Scientist: This site mixes exposed hydrophobic side chains with charged ones across strands and loops. How does a binder cover the greasy parts while accommodating the charges? The target is a PepSY-like domain-containing protein from Brachyspira: MQLSSIPQNAQNFIKQHFANVKVTFIERDWEDIEVYLENGTQIDFFPNGDWKEVKCYGNMPATILPANVMNTIRRTYPNAAIIKIEKQFTIFEIKLNNMMELYVDNNGQLLGQKWDD

The starting design is a helical minibinder of 84 residues: SIINVLKRALKKLEKNPKKYIKKVINDLMEAFEKSADAEQKRSLNALIEIATEAEKTGSKELFKQLIKLLKFFIETFEEKAKKQ

Co-folded model of the target and the binder:
Amino acid sequence: MQLSSIPQNAQNFIKQHFANVKVTFIERDWEDIEVYLENGTQIDFFPNGDWKEVKCYGNMPATILPANVMNTIRRTYPNAAIIKIEKQFTIFEIKLNNMMELYVDNNGQLLGQKWDD
Amino acid sequence: SIINVLKRALKKLEKNPKKYIKKVINDLMEAFEKSADAEQKRSLNALIEIATEAEKTGSKELFKQLIKLLKFFIETFEEKAKKQ
């Protein structure tokens, strides 16, 4: 499956946040479009091309989340790296490499956190 | 308690989401008005926003997200209650 065969907004998301990282393959099922990058990043999109989830071990781009959400994560755990982001309606579910899971709204309010084992 | 409000909402939505969504929204709004706790108000507001959009659109994805968030907050508030 070629990159040109997925929705334009999904293509734009990859170009915006993962410029200069090659796509290794794309998998589609009935629930989502899964894009795998050469650096080990996995990006999941809904069938309409809206981004759903990003898994990135090492260099999660700071540009995906709104700045106020990033600020909240950094204030809460300044030494942890983001390894997974899931976009939901008006909230972001964020997983850190310290095994914590955070829920933060679009306004940067921390809604809760739990240890994710 | 907020835990009981959330558990009742979850039970109703798992039984019949379309039938109970308006009742769930009203119950969440009532809990929001009664709560004096800022964290509880933020959690309830997030639930109300998702529930309102789910009711408006009928989106199965939004109902899934609402149920997931209810379970998350139930767990979070139960854990806090145990630490007291």
């Amino acid at each position: 499956m070629q990159l040109s065969s997925i929705p334009q907004n999904a293509q734009n998301f990859i170009k915006q946040h993962f410029a200069n990282v090659k796509v290794t393959f794309i998998e589609r099922d009935w629930e989502d479009i899964e894009v795998y990058l050469e650096n080990g990043t996995q990006i999941d999109f809904f069938p309409n091309g809206d981004w759903k989830e990003v898994k990135c071990y090492g260099n999660m781009p700071a540009t995906i989340l709104p700045a106020n959400v990033m600020n909240t994560i950094r204030r809460t755990y300044p030494n942890a790296a983001i390894i997974k982001i899931e976009k939901q309606f008006t909230i972001f579910e964020i997983k850190l490499n310290n095994m914590m899971e955070l829920y933060v709204d679009n306004n940067g309010q921390l809604l809760g956190q739990k240890w994710d084992d | 308690s907020i835990i009981n409000v959330l558990k009742r909402a979850l039970k109703k939505l798992e039984k019949n989401p379309k039938k109970y969504i308006k009742k769930v929204i009203n119950d969440l709004m009532e809990a929001f008005e009664k709560s004096a706790d800022a964290e509880q108000k933020r959690s309830l507001n997030a639930l109300i926003e998702i529930a309102t959009e789910a009711e408006k659109t009928g989106s199965k994805e939004l109902f899934k997200q609402l149920i997931k968030l209810l379970k998350f907050f139930i767990e979070t508030f139960e854990e806090k209650a145990k630490k007291q």

Colleague: It uses helices 3 and 4. Helix 3 reaches the target's loop residues F89, T90 and Q109, while helix 4 lies across the strands, meeting I91, Y103, L111 and the acidic pair E86 and E93. All structures and outcomes here are computed, with nothing measured in a lab.

Scientist: Rank K to H at position 68 against the starting design. Which binds more strongly?

Colleague: The starting design is predicted to, so it remains the working design. The binder's K68, on helix 4, forms salt bridges with the target's E86 and E93. Histidine is shorter and mostly neutral, so it probably cannot replace them, though the variant has no reliable pose to inspect.

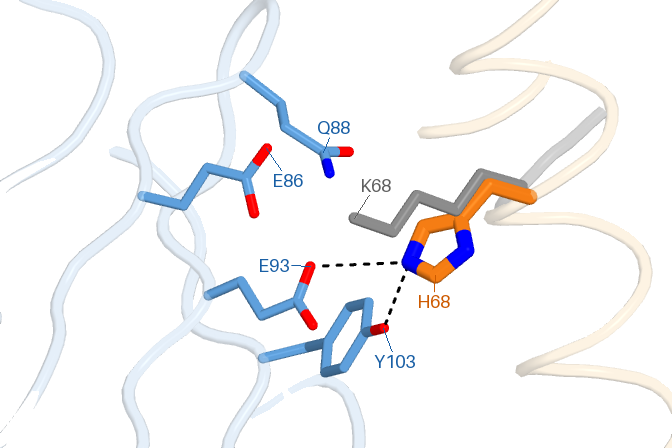
K to H at position 68, with the old side chain gray, the new one orange, and target residues E86, Q88, E93 and Y103 blue. These views use one predicted model apiece and draw its polar contacts as dashes; a bond that most other predictions lack is treated as absent in the text.

Scientist: I'm worried that A to F at position 46, with E to M at position 75, might wreck binding. Should I be?

Colleague: Yes, binding is predicted to worsen greatly. A46 on helix 3 grazes the target's I91 and L111, and E75 on helix 4 grazes its K114. The variant cannot be placed with confidence. Crowding by the ring or loss of the charge could be responsible.

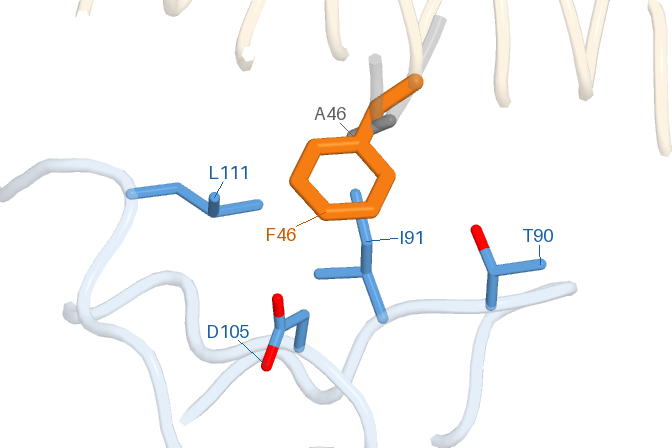
A to F at position 46, with target residues T90, I91, D105 and L111.

Scientist: Does binding get worse or better with T to V at position 76?

Colleague: Better, the prediction says, and V76 enters the working design. Both side chains only brush the target's Q113 from helix 4, so those contacts don't explain the gain. Replacing a hydroxyl with a methyl may favor the helix or make partial burial easier.

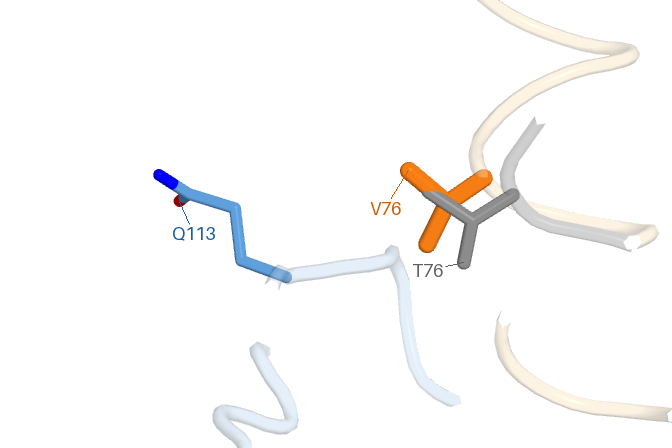
T to V at position 76, with target residue Q113.

Scientist: How does A to M at position 46 stack up against the working design?

Colleague: Far behind it in predicted binding. A46 lightly touches the target's L111, and with methionine no dependable pose emerges. Both larger residues tried here accompany a steep decline, this one on its own, which suggests little spare room.

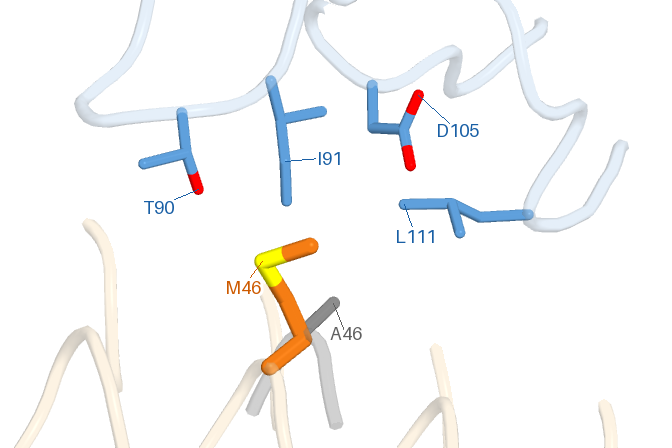
A to M at position 46, with target residues T90, I91, D105 and L111.

Scientist: What would you anticipate from I to F at position 50 together with E to L at position 53?

Colleague: A large decline in computed binding. I50 and E53, on helix 3, both rest against the target's F89, whereas the variant's placement is uncertain. More hydrophobic surface beside an aromatic ring may not help if the shape fits poorly, but I can't separate the two substitutions.

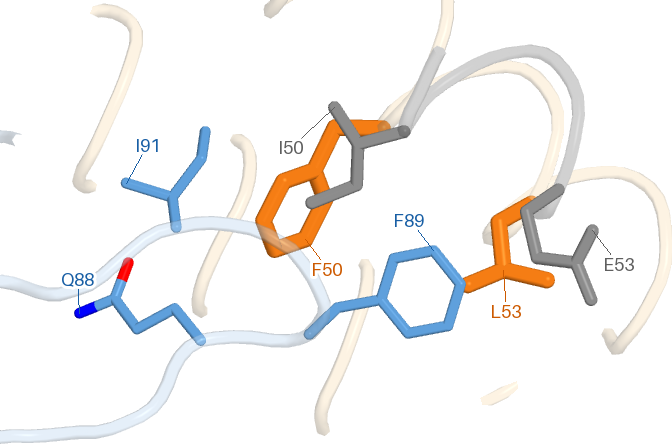
I to F at position 50 and E to L at position 53, with target residues Q88, F89 and I91.

Scientist: Could F to Y at position 72 boost binding?

Colleague: No, it is expected to reduce binding sharply. F72 on helix 4 nestles against the target's E101, Y103, G112, Q113 and K114. Tyrosine adds only a hydroxyl, yet leaves no trustworthy pose. That group may lack space or be buried without a hydrogen-bond partner.

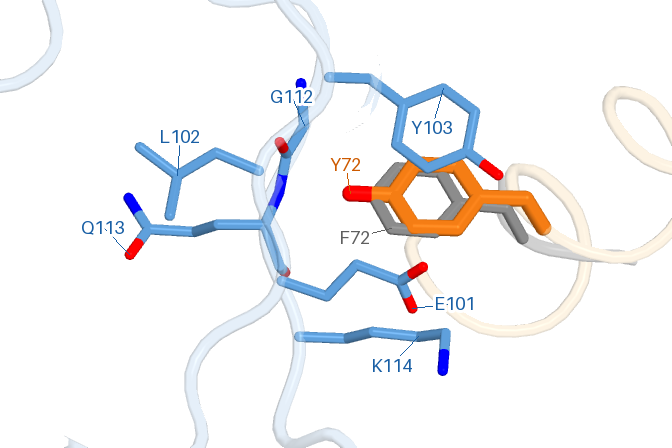
F to Y at position 72, with target residues including E101, Y103, G112 and K114.

Scientist: Which binds more strongly, the working design or one with E to W at position 61?

Colleague: Neither; they look equivalent in the prediction, so E61 stays. From helix 4, glutamate leans on the target's F46, and tryptophan reaches its K52 too. The binder's I50 picks up the target's I91, while Q65 trades its hydrogen bond to the target's F89 backbone for one to Q88. The added contact brings no apparent benefit.

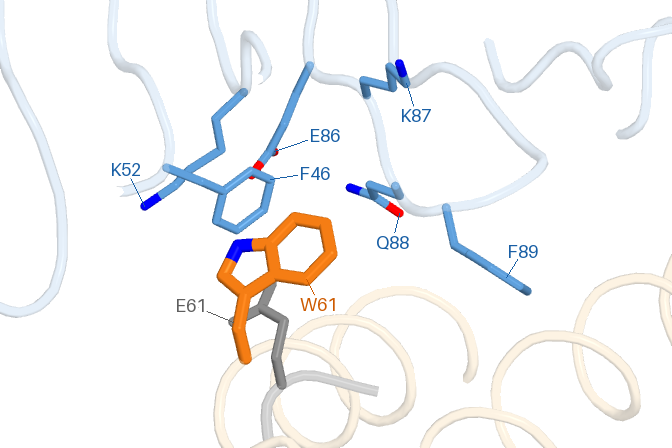
E to W at position 61, with target residues including F46, K52, Q88 and F89.

Scientist: Should I worry about V to N at position 76?

Colleague: Yes, predicted binding falls steeply. Valine skims the target's Q113; asparagine skims L111 and G112 as well, but the binder's E75 stops packing against the target's K114. Valine outdoes both polar residues tried here, suggesting a nonpolar preference. Asparagine is also a poor helix former.

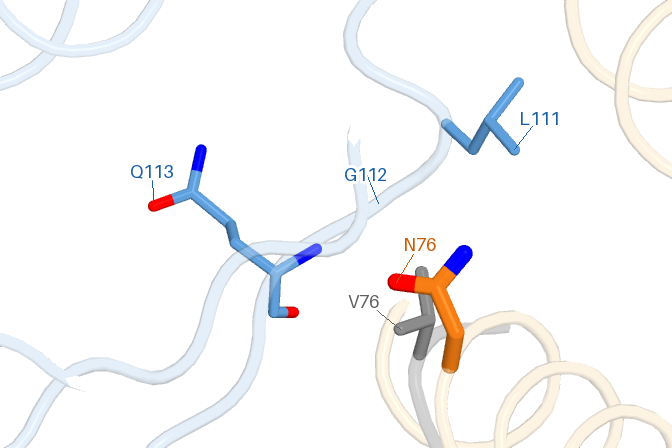
V to N at position 76, with target residues L111, G112 and Q113.

Scientist: Is binding worse or better with E to Q at position 49?

Colleague: Most likely neither, as modelled, and E49 remains. Either residue makes only glancing contact from helix 3 with the target's F89 and T90, so the negative charge seems to matter little.

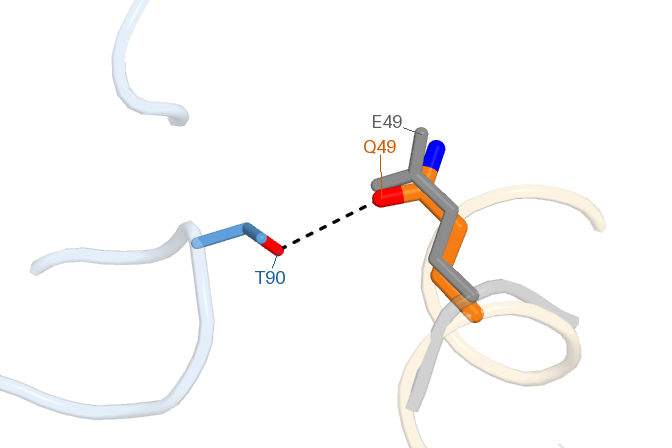
E to Q at position 49, with target residue T90.

Scientist: How does a design with E to G at position 75 and V to A at position 76 compare?

Colleague: Its predicted binding is behind the working design's. Glycine gives up E75's packing and salt bridge with the target's K114, while alanine, like valine, just brushes Q113. The binder's S43 gains a hydrogen bond to the target's L111 backbone. The lost bridge, a more flexible helix or the smaller residue at 76 could each contribute.

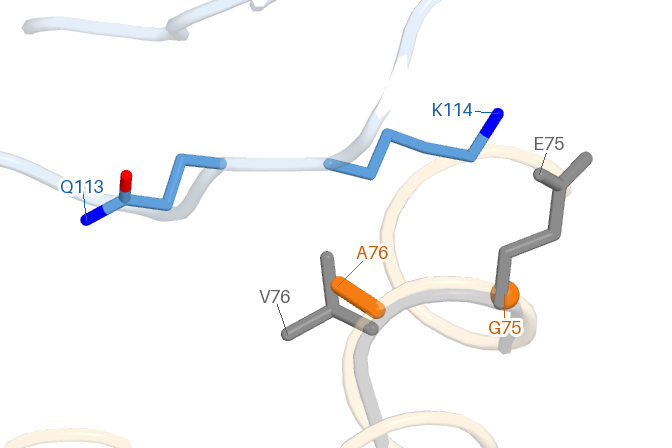
E to G at position 75 and V to A at position 76, with target residues Q113 and K114.

Scientist: What do you expect from F to L at position 73 plus E to D at position 75?

Colleague: An improvement in predicted binding, and both join the working design. On helix 4, L73 hardly reaches the target's L111, where F73 sits against it. D75 keeps the packing and salt bridge with the target's K114, and the binder's V76 now settles against G112. Smaller side chains may let the helix seat better, though neither earns the credit alone.

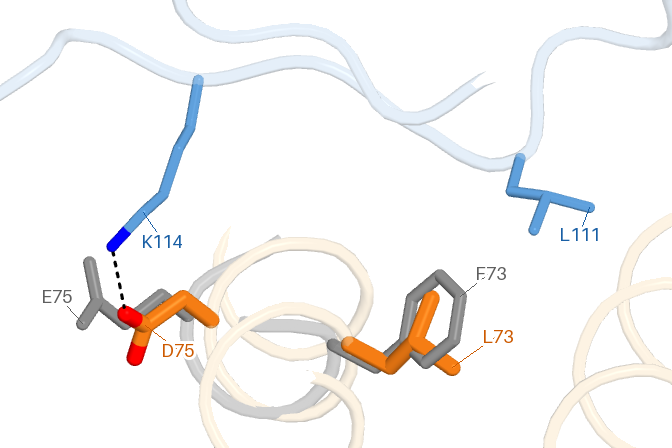
F to L at position 73 and E to D at position 75, with target residues L111 and K114.

Scientist: Could L to F at position 69 strengthen binding?

Colleague: Yes, it is predicted to, and F69 is carried forward. Leucine on helix 4 contacts the target's I91 and Y103; phenylalanine extends to L111, plausibly covering this hydrophobic patch more fully. The binder's S43 also gains a hydrogen bond to the L111 backbone, although K68 now lies near the target's like-charged K84.

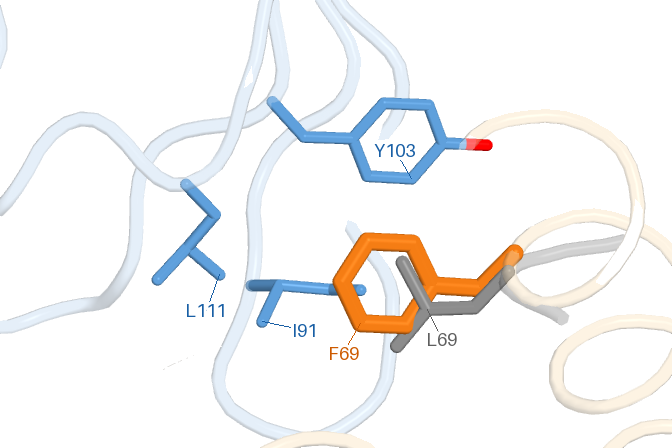
L to F at position 69, with target residues I91, Y103 and L111.

Scientist: Rank S to G at position 43, combined with L to I at position 62, against the working design.

Colleague: The variant appears stronger in the prediction and becomes the working design. G43 on helix 3 loses serine's hydrogen bond to the target's L111, while I62 on helix 4 keeps leucine's contact with F89. The binder's R42 gains a hydrogen bond to the target's L110 backbone, and V76 meets its K114. Meanwhile E49 loses a hydrogen bond to the target's T90, and I50 leaves F89. This suggests a small repositioning that I can't assign to either substitution.

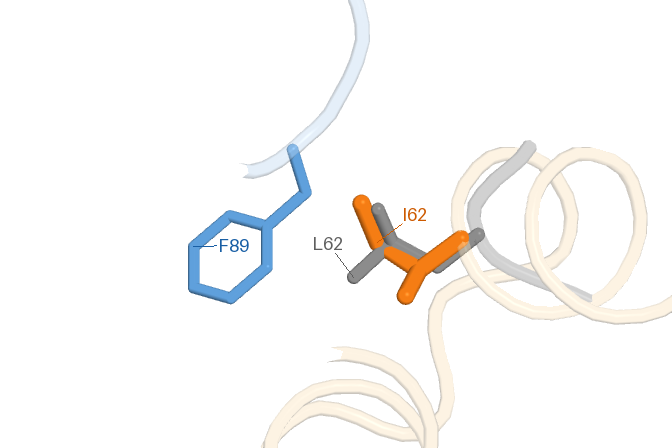
L to I at position 62, with target residue F89.

Scientist: Might K to S at position 68, with F to L at position 69, damage binding?

Colleague: Yes, it is predicted to worsen severely. Serine loses the salt bridges to the target's E86 and E93 and merely grazes Y103. Leucine keeps I91 and Y103 but drops L111. The binder's I50 replaces I62 against the target's F89, and V76 parts from K114. Both charge pairing and hydrophobic coverage shrink, so either could matter.

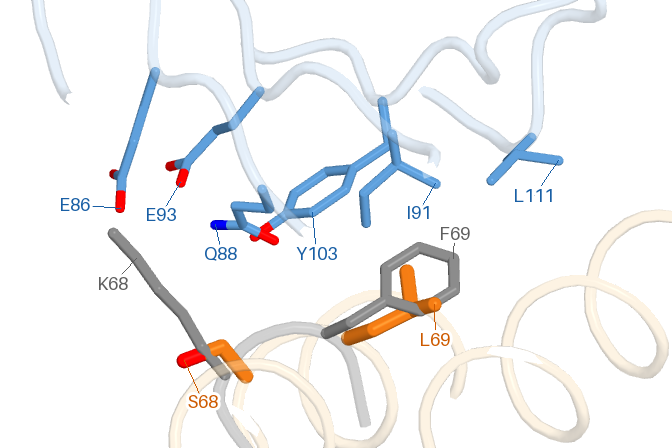
K to S at position 68 and F to L at position 69, with target residues including E86, E93, Y103 and L111.

Scientist: Does F to L at position 69 alone make binding worse or better?

Colleague: Worse, by the prediction, so F69 stays. Leucine again holds the target's I91 and Y103 without L111, and the binder's I62 and V76 lose F89 and K114 respectively. The decline is smaller than with serine at 68 as well, which implies that K68 makes its own contribution.

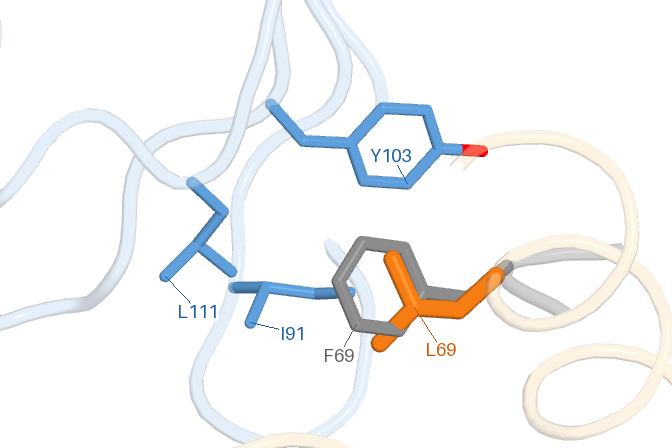
F to L at position 69, with target residues I91, Y103 and L111.

Scientist: Where does K to E at position 23, with Q to D at position 65, stand against the working design?

Colleague: Roughly level in computed binding, and neither is kept. Position 23, on helix 2, has no lasting target contact either way. On helix 4, D65 preserves glutamine's packing against the target's Q88 and hydrogen bond to the F89 backbone, but brings a negative charge near E86. The binder's E49 gains contact with the target's T90, and K68 is no longer close to K84, so the effects may cancel.

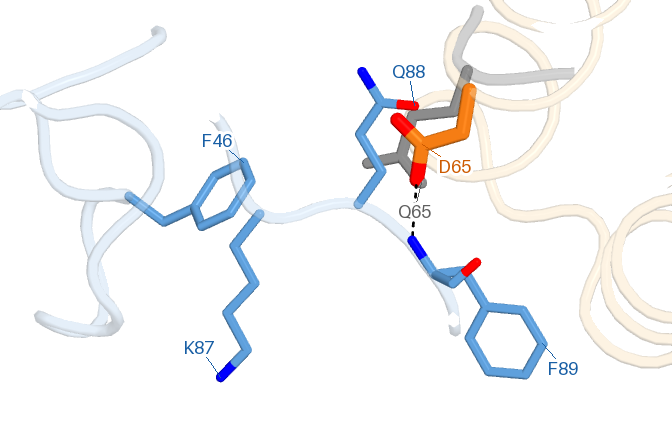
Q to D at position 65, with target residues F46, K87, Q88 and F89.

Scientist: What outcome would you anticipate for E to I at position 53?

Colleague: A large predicted decline. Both residues lie against the target's F89, and the binder's K68 merely loses its closeness to the target's K84, so the contacts don't explain it. A beta-branched hydrophobic residue may suit this spot on the helix less well than glutamate.

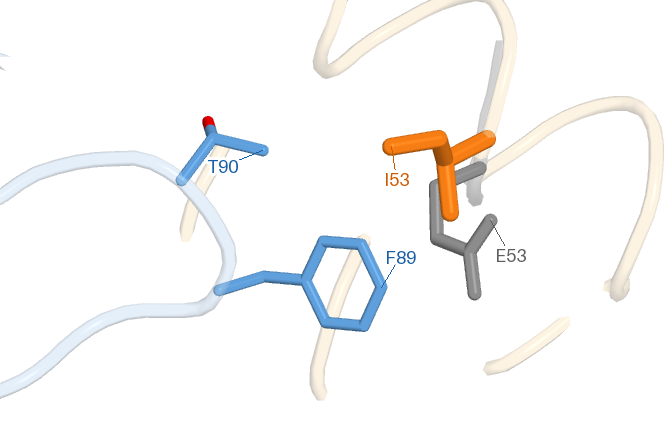
E to I at position 53, with target residues F89 and T90.

Scientist: Could R to D at position 42, with D to E at position 75, boost binding?

Colleague: No, it is expected to reduce it. On helix 3, D42 still contacts the target's Q109 and adds a hydrogen bond to it, but loses arginine's bond to the L110 backbone. E75 keeps the salt bridge with the target's K114, while the binder's V76 loses contact with that lysine. Either arginine's reach or the shorter acid at 75 may matter.

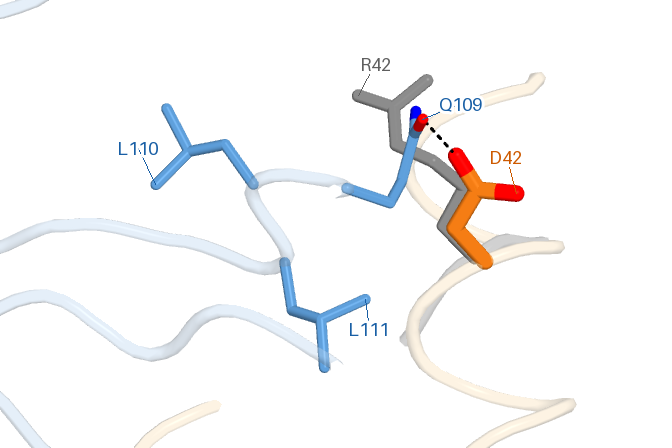
R to D at position 42, with target residues Q109, L110 and L111.

Scientist: Which design is best overall?

Colleague: The one carrying S to G at position 43, L to I at position 62, L to F at position 69, F to L at position 73, E to D at position 75 and T to V at position 76. It is predicted to bind far better than the start, with a confidently modelled interface. Its sequence is: SIINVLKRALKKLEKNPKKYIKKVINDLMEAFEKSADAEQKRGLNALIEIATEAEKTGSKEIFKQLIKFLKFLIDVFEEKAKKQ

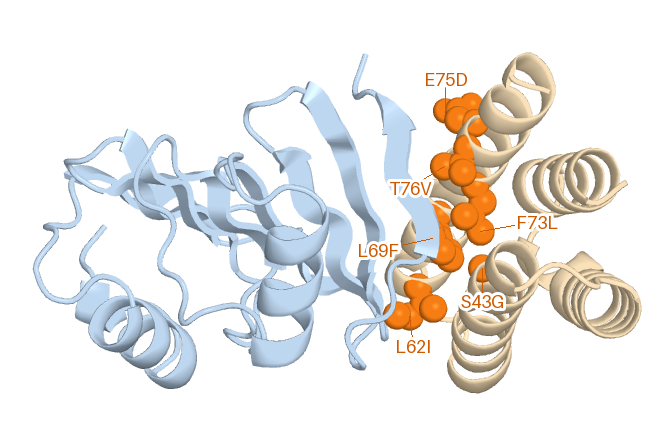
The whole final complex, with the target pale blue, the binder pale orange and side chains that differ from the start as orange spheres.

Scientist: So what does this target want from a binder?

Colleague: The predictions favor an aromatic core on helix 4, flanked by matching charges. The binder's F69 covers the target's I91, Y103 and L111, and F72 lies across its E101 to Y103 and G112 to K114. A long positive side chain at 68 pairs with the target's E86 and E93, and an acid at 75 pairs with its K114, beside a compact nonpolar valine at 76.

Around that core, the favored design keeps a small alanine at 46, sets E53 and I62 against the target's F89, and uses R42 and Q65 to hydrogen-bond to the target's backbone. Binder positions 49, 61 and 65 appear to tolerate the alternatives tried.

The predictions argue against bulk at 46, a hydrophobic replacement at 53, a shorter neutral residue at 68, leucine in place of the ring at 69, a hydroxyl on the ring at 72 and a polar side chain at 76.